The binder covers a largely helical, nonpolar surface of a bacterial DUF3077 domain-containing protein, where leucine, isoleucine, alanine and phenylalanine side chains lie among scattered polar and charged groups. It is a 90-residue minibinder of four helices. All structures and binding effects described here are computed predictions, not experimental measurements.

Target sequence: MDVTPNQLFAFAIYEIRQLLAHHLGSDDNSDPAVKAAAHLAYALHNQADVILQDRTFDPQQAIESLNAIDRMLATNFQARFLQSVSHDA

Starting binder sequence: LSKEERERRERKLQLYYLNYVKGVVDYIKGKLPKELAESIYLIIDILYIAYDKNDTKEFVRTYYEKKEKYKDSPIKQHALSFFDGFVAQN

The predicted pose of the binder on its target:
């Protein structure tokens, strides 16, 4: 099977999503960590779909998902991601 | 931009994203089974070798090393099997 770099990335994040999904149905849905894990699984699924259909990563979708996760966890992953992207632009 | 430079920037953007996915998982790992978090790290770390290192020999060697190291972990064997096709091409 010939696997392109974008296919490799998309299938890898699908597998990460599958691993996360195996444990979400058994945990307390009110826990911020469980909510963040569920949102991450949803975000990984959607990004993989974008890449497989459009053949390119969608940074705005990533930015929005990290913002939501940051609000659940009181973290700053979005700001750090944006800083990385801006330095390479 | 050349096609090669656009693809390089895309791959770097993807690697930045994986880095922050790993960071989120690490932050919440106390609520995840240890084997689950470790399997996610394994996928990301191997993918990083393929993308950022651009070192196919090191990728293939690391794949076989990890496959043997984790032979008694069905979850990690499943995660590694994702790379079977890419390894066979190289």
């Amino acid at each position: 099977m010939d696997v392109t770099p974008n296919q490799l990335f998309a299938f890898a994040i699908y597998e990460i999503r599958q691993l996360l999904a195996h444990h979400l149905g058994s945990d307390d849905n009110s826990d911020p960590a469980v909510k963040a894990a569920a949102h991450l699984a949803y975000a990984l699924h959607n990004q993989a779909d974008v890449i497989l259909q459009d053949r390119t990563f969608d940074p705005q979708q990533a930015i929005e998902s990290l913002n939501a996760i940051d609000r659940m966890l009181a973290t700053n992953f979005q700001a750090r991601f944006l800083q990385s992207v801006s330095h390479d632009a | 931009l050349s096609k090669e430079e656009r693809e390089r920037r895309e791959r770097k953007l993807q690697l930045y994203y994986l880095n922050y996915v790993k960071g989120v998982v690490d932050y919440i790992k106390g609520k995840l089974p240890k084997e689950l978090a470790e399997s996610i790290y394994l996928i990301i770390d191997i993918l990083y070798i393929a993308y950022d290192k651009n070192d196919t020999k090191e990728f293939v060697r690391t794949y076989y090393e990890k496959k043997e190291k984790y032979k008694d972990s069905p979850i990690k064997q499943h995660a590694l099997s994702f790379f079977d096709g890419f390894v066979a091409q190289n």

Binder helix 1 lies across target Leu40, Leu44, Phe57 and Phe81, helix 2 follows the target from Leu8 to His23, and helix 4 reaches the target's amino terminus. Each round is compared with the reference, the best design up to that point, which is initially the starting binder.

## Round 1: L36N and L47P

With L36N and L47P in place, the target is predicted to be engaged far worse than by the reference. In helix 2, Leu36 normally rests against target Leu19 and His23, and Leu47 against target Leu8, Phe9 and Ala12. The variant cannot be placed reliably on the target. Proline probably disrupts the helix, and asparagine removes nonpolar surface, but their effects are not separated.

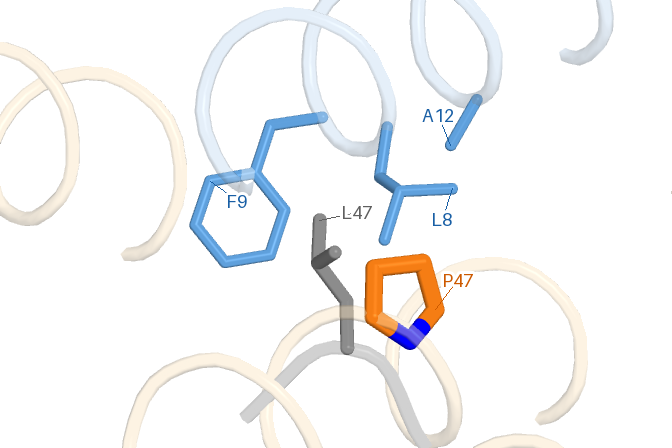
The L47P change, with the old side chain in gray, the new one in orange, and target Leu8, Phe9 and Ala12 in blue. The close-ups each come from a single predicted structure, whose polar contacts are dashed; the text counts only contacts that most of the models share.

## Round 2: V21Y

The expectation is that V21Y greatly weakens binding. Val21 of helix 1 sits against target Leu40 and Leu44, whereas the tyrosine variant has no dependable bound arrangement. The site likely lacks room for a large ring with a polar hydroxyl.

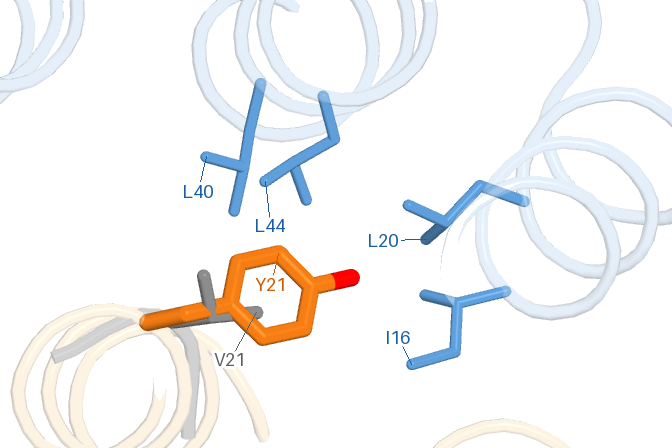
V21Y with target Ile16, Leu20, Leu40 and Leu44.

## Round 3: I75K

In the I75K variant, predicted recognition of the target is about equal to that of the reference. Ile75 of helix 4 only grazes target Leu19, and lysine makes no lasting contact, suggesting that little depends on this side chain. Elsewhere, binder Tyr27 gains contact with target Phe77. The change is not kept.

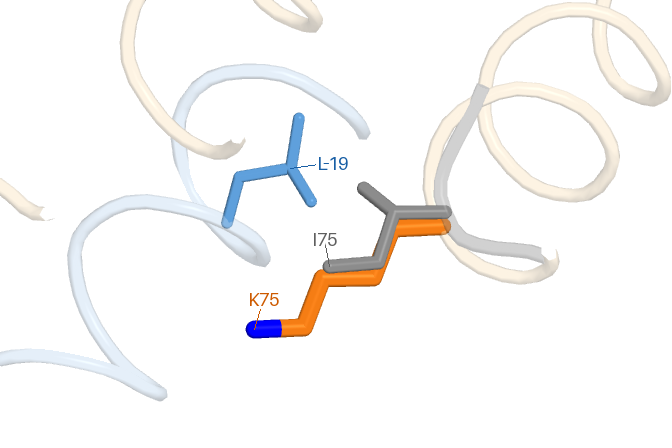
I75K with target Leu19.

## Round 4: F86L

The computed effect of F86L on binding is roughly neutral. Either side chain at this helix 4 position covers target Leu8, so an aromatic ring appears unnecessary. The binder gains contacts with target Met1 and Leu20, while losing a hydrogen bond to target Asp88 and some packing against target Phe9. The reference stands.

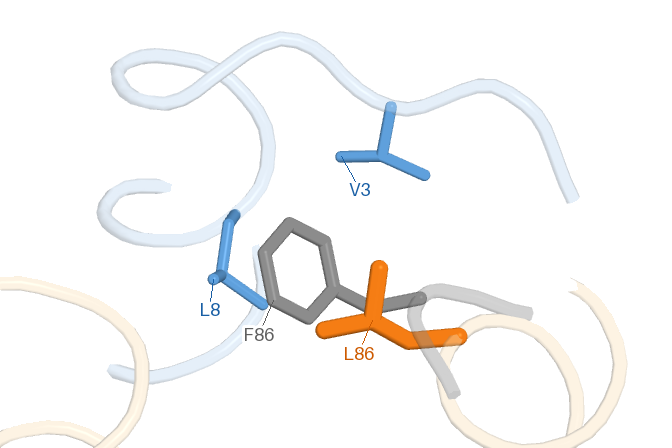
F86L with target Val3 and Leu8.

## Round 5: L36V and L47M

L36V with L47M is modelled as a probable improvement in binding. Val36 retains the contacts with target Leu19 and His23, and Met47 those with target Leu8, Phe9 and Ala12. Binder Lys31 and Leu32 now reach target Val34 and Leu20, respectively, although binder Glu10 loses its hydrogen bond to target Thr56. A shorter valine and a flexible methionine may let helix 2 settle more closely, but neither can be credited alone. Both are carried forward.

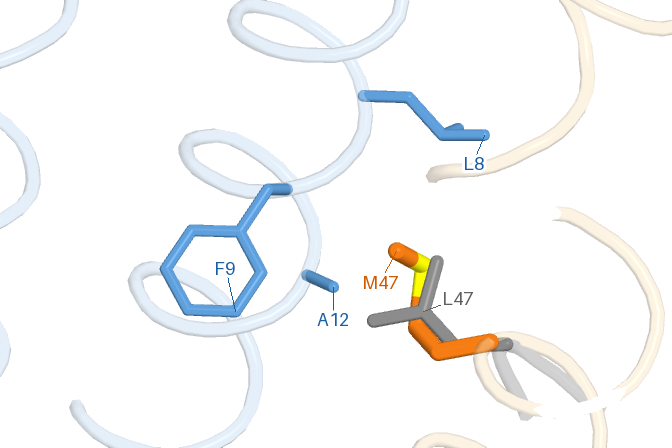
L47M with target Leu8, Phe9 and Ala12.

## Round 6: Y20A

The Y20A form of the binder is predicted to grip the target more tightly. Tyr20 of helix 1 lies against target Arg80 and Phe81 and hydrogen bonds to the target's Arg80 backbone and Ser84. Alanine exchanges all this for contact with target Leu66, while binder Tyr27 meets target Phe77. Relief of crowding and alanine's strong helical preference may outweigh the lost hydrogen bonds. This variant becomes the reference.

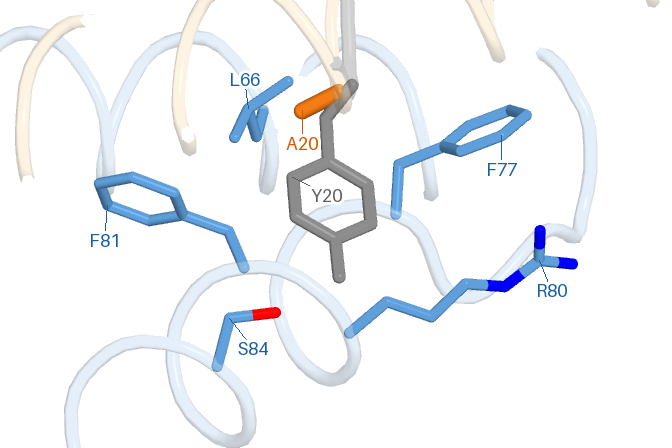
Y20A with target Leu66, Phe77, Arg80, Phe81 and Ser84.

## Round 7: A20P and I75H

With A20P and I75H in place, modelled engagement of the target is worse than with the reference. Pro20 keeps target Leu66 and adds Phe77 and Phe81, whereas His75 loses isoleucine's faint contact with target Leu19 and His23. Binder Tyr27 and Ser39 part from target Phe77 and Leu19, respectively. Proline lacks the amide hydrogen needed within a helix and is the likelier cause, though it is not tested alone.

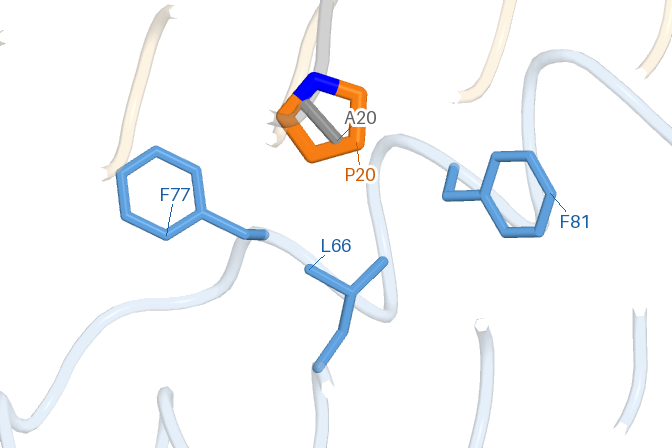
A20P with target Leu66, Phe77 and Phe81.

## Round 8: A50I

A50I is expected to leave binding essentially unchanged. Ala50 of helix 2 has no persistent partner, and isoleucine extends to target Leu8. Binder Phe86 meanwhile loses target Val3, which may cancel the gain. Alanine is retained.

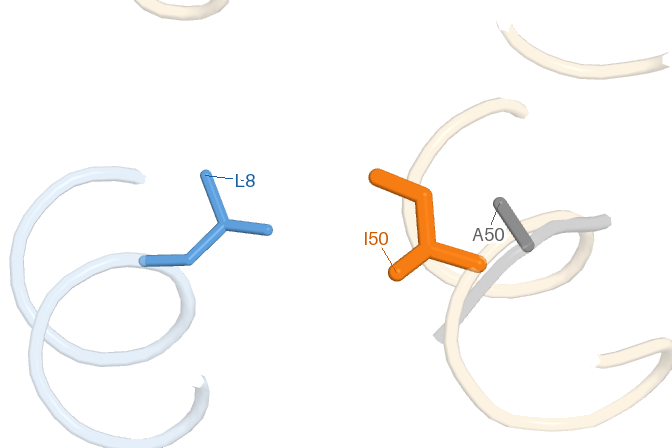
A50I with target Leu8.

## Round 9: S39Y

In the S39Y variant, computed recognition is poorer than in the reference. Ser39 of helix 2 touches target Leu19. Tyrosine preserves this and adds packing and a hydrogen bond with target Glu15, while binder Phe86 loses target Val3. The local contacts do not explain the decline.

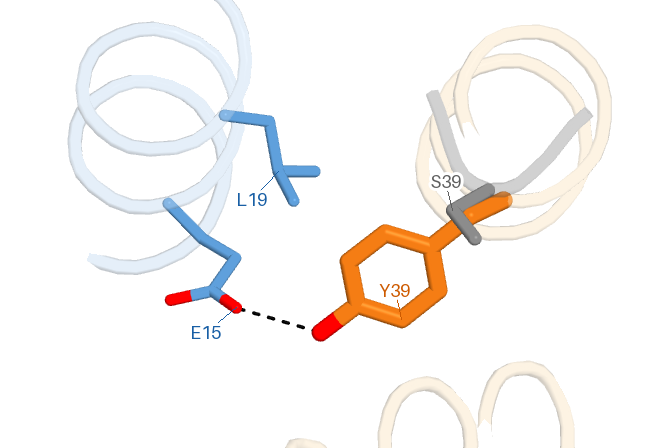
S39Y with target Glu15 and Leu19.

## Round 10: Y51V

The predicted effect of Y51V on binding is positive. Tyr51 of helix 2 contacts target Pro5 and Phe9 and hydrogen bonds to that proline's backbone, whereas valine merely brushes Phe9. Binder Tyr17 now reaches target Phe9, and binder Gln14 leaves target Phe57. Removing the ring may allow better packing around target Phe9. The change is kept.

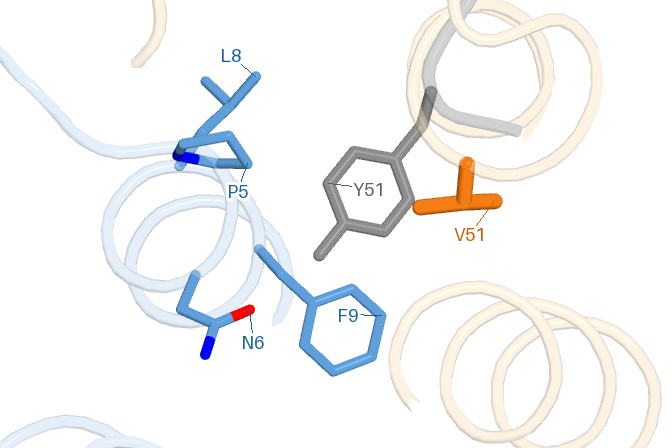
Y51V with target Pro5, Asn6, Leu8 and Phe9.

## Round 11: Y27I

For Y27I, the prediction is a probable improvement in binding. Tyr27 of helix 1 spans target Leu73, Thr75 and Phe77, and isoleucine keeps the leucine and phenylalanine contacts. Binder Val51 and Ile75 also settle against target Phe9 and Leu19, respectively. A compact, wholly nonpolar side chain seems to suit this patch, and the variant becomes the reference.

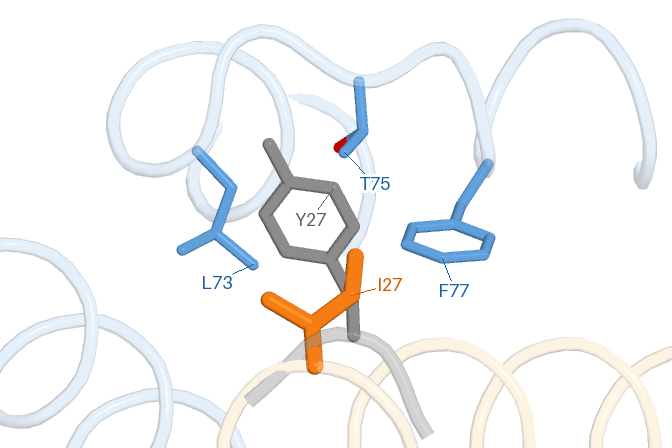
Y27I with target Leu73, Thr75 and Phe77.

## Round 12: F86W

The F86W form is computed to hold the target about as tightly as the reference. Tryptophan retains phenylalanine's contacts with target Val3 and Leu8 and adds Thr4 and Pro5, while binder Ile75 loses target Leu19. As with F86L, covering target Leu8 appears sufficient. Phenylalanine stays.

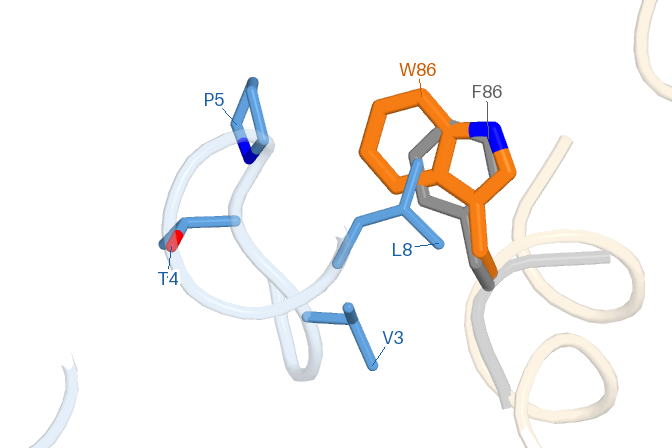
F86W with target Val3, Thr4, Pro5 and Leu8.

## Round 13: L13V

With L13V in place, predicted engagement is worse than with the reference. Leu13 of helix 1 bridges target Phe57 and Val85. Valine keeps Phe57 but trades Val85 for target Phe81, and binder Glu10 loses target Asn6. Valine's shorter reach and weaker helical preference may both contribute.

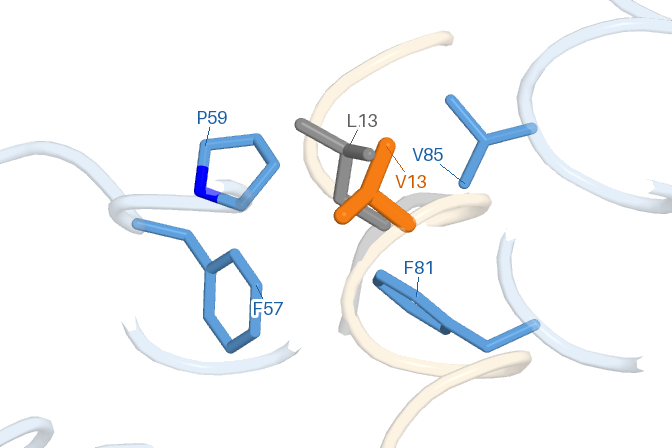
L13V with target Phe57, Pro59, Phe81 and Val85.

## Round 14: G23E

G23E is expected to weaken binding. Gly23 of helix 1 scarcely meets target Phe77, whereas glutamate presses against that ring and forms a salt bridge with target Arg80. The cost of placing a carboxylate beside a nonpolar surface may exceed what the ion pair returns.

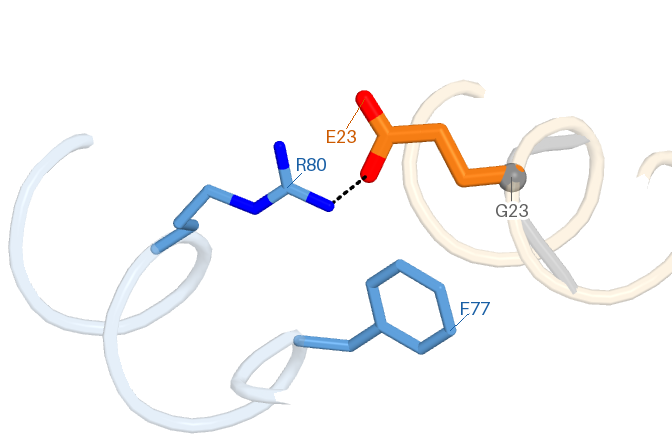
G23E with target Phe77 and Arg80.

## Round 15: Q14V and F86W

In the variant with Q14V and F86W, modelled recognition is far poorer than in the reference. Gln14 of helix 1 hydrogen bonds to target Asn6 and touches target Phe9. Valine keeps Phe9 and adds target Phe57 but cannot form the bond. Nearby, binder Glu10 loses its packing against target Asn6 and Phe57, binder Tyr17 exchanges target Phe9 for Leu66, and binder Arg11 meets target Phe9.

Trp86 makes the same contacts as in round 12, where it is roughly neutral on the same reference. The loss therefore points to Q14V, plausibly through the missing hydrogen bond and disturbed neighboring contacts.

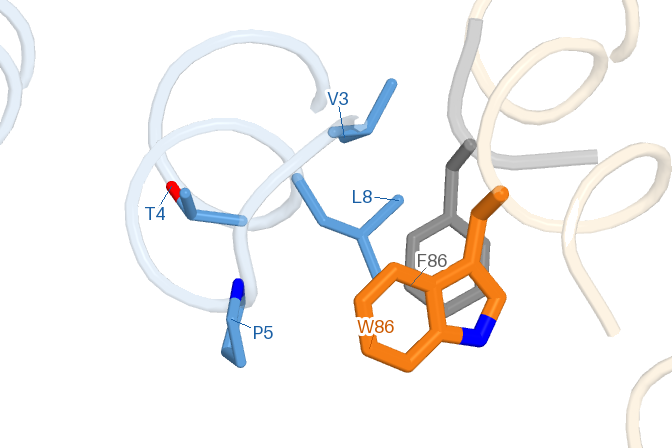
F86W with target Val3, Thr4, Pro5 and Leu8.

## Round 16: K31E

The effect of K31E on predicted binding is approximately neutral. Lys31, at the end of helix 1, forms a salt bridge with target Asp31, and glutamate instead puts like charges close together. Both side chains contact target Ala33 and Val34. Water may screen the charges enough that the reversal matters little. Lysine is retained.

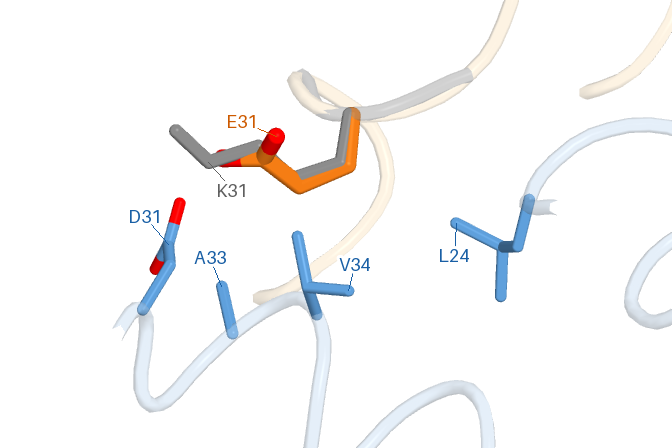
K31E in the binder, with target Leu24, Asp31, Ala33 and Val34.

## Final design and target preferences

The best design in the series is that of round 11, combining Y20A, Y27I, L36V, L47M and Y51V. It is predicted to bind far better than the starting binder, and its interface is modelled with confidence.

Final binder sequence: LSKEERERRERKLQLYYLNAVKGVVDIIKGKLPKEVAESIYLIIDIMYIAVDKNDTKEFVRTYYEKKEKYKDSPIKQHALSFFDGFVAQN

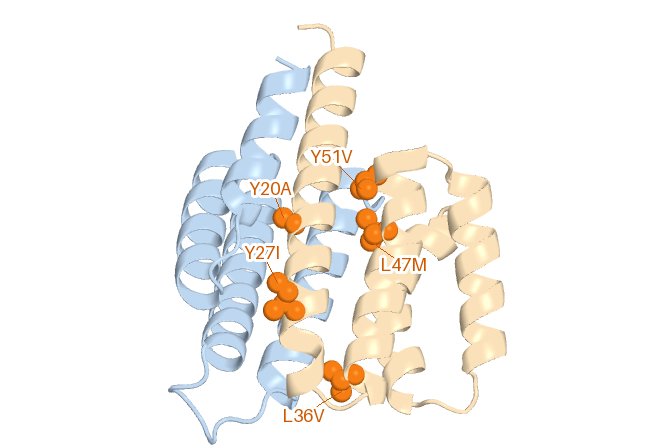
The final complex, with the target in pale blue, the binder in pale orange, and side chains that differ from the start as orange spheres.

The predictions favor intact helices with closely fitting nonpolar side chains. On helix 1, they favor leucine at 13 to span target Phe57 and Val85, alanine at 20 against target Leu66, valine at 21 against target Leu40 and Leu44, and isoleucine at 27 against target Leu73 and Phe77. The polar contact with the strongest support joins binder Gln14 to target Asn6.

On helix 2, the favored residues are Val36 and Met47 as a pair, with a compact Val51 beside target Phe9. Binder Tyr16, Tyr17, Val24, Ile28, Ile40 and Ile43 also carry the modelled interface, but are not varied. Binder position 86 accepts nonpolar side chains of several sizes, and positions 31, 50 and 75 tolerate the single changes tried.

The predictions disfavor tyrosine at binder positions 21 and 39, glutamate at 23, valine at 13 and probably 14, and, judging from paired changes, proline within the interface helices. On this surface they generally favor fit over added bulk or additional polar contacts.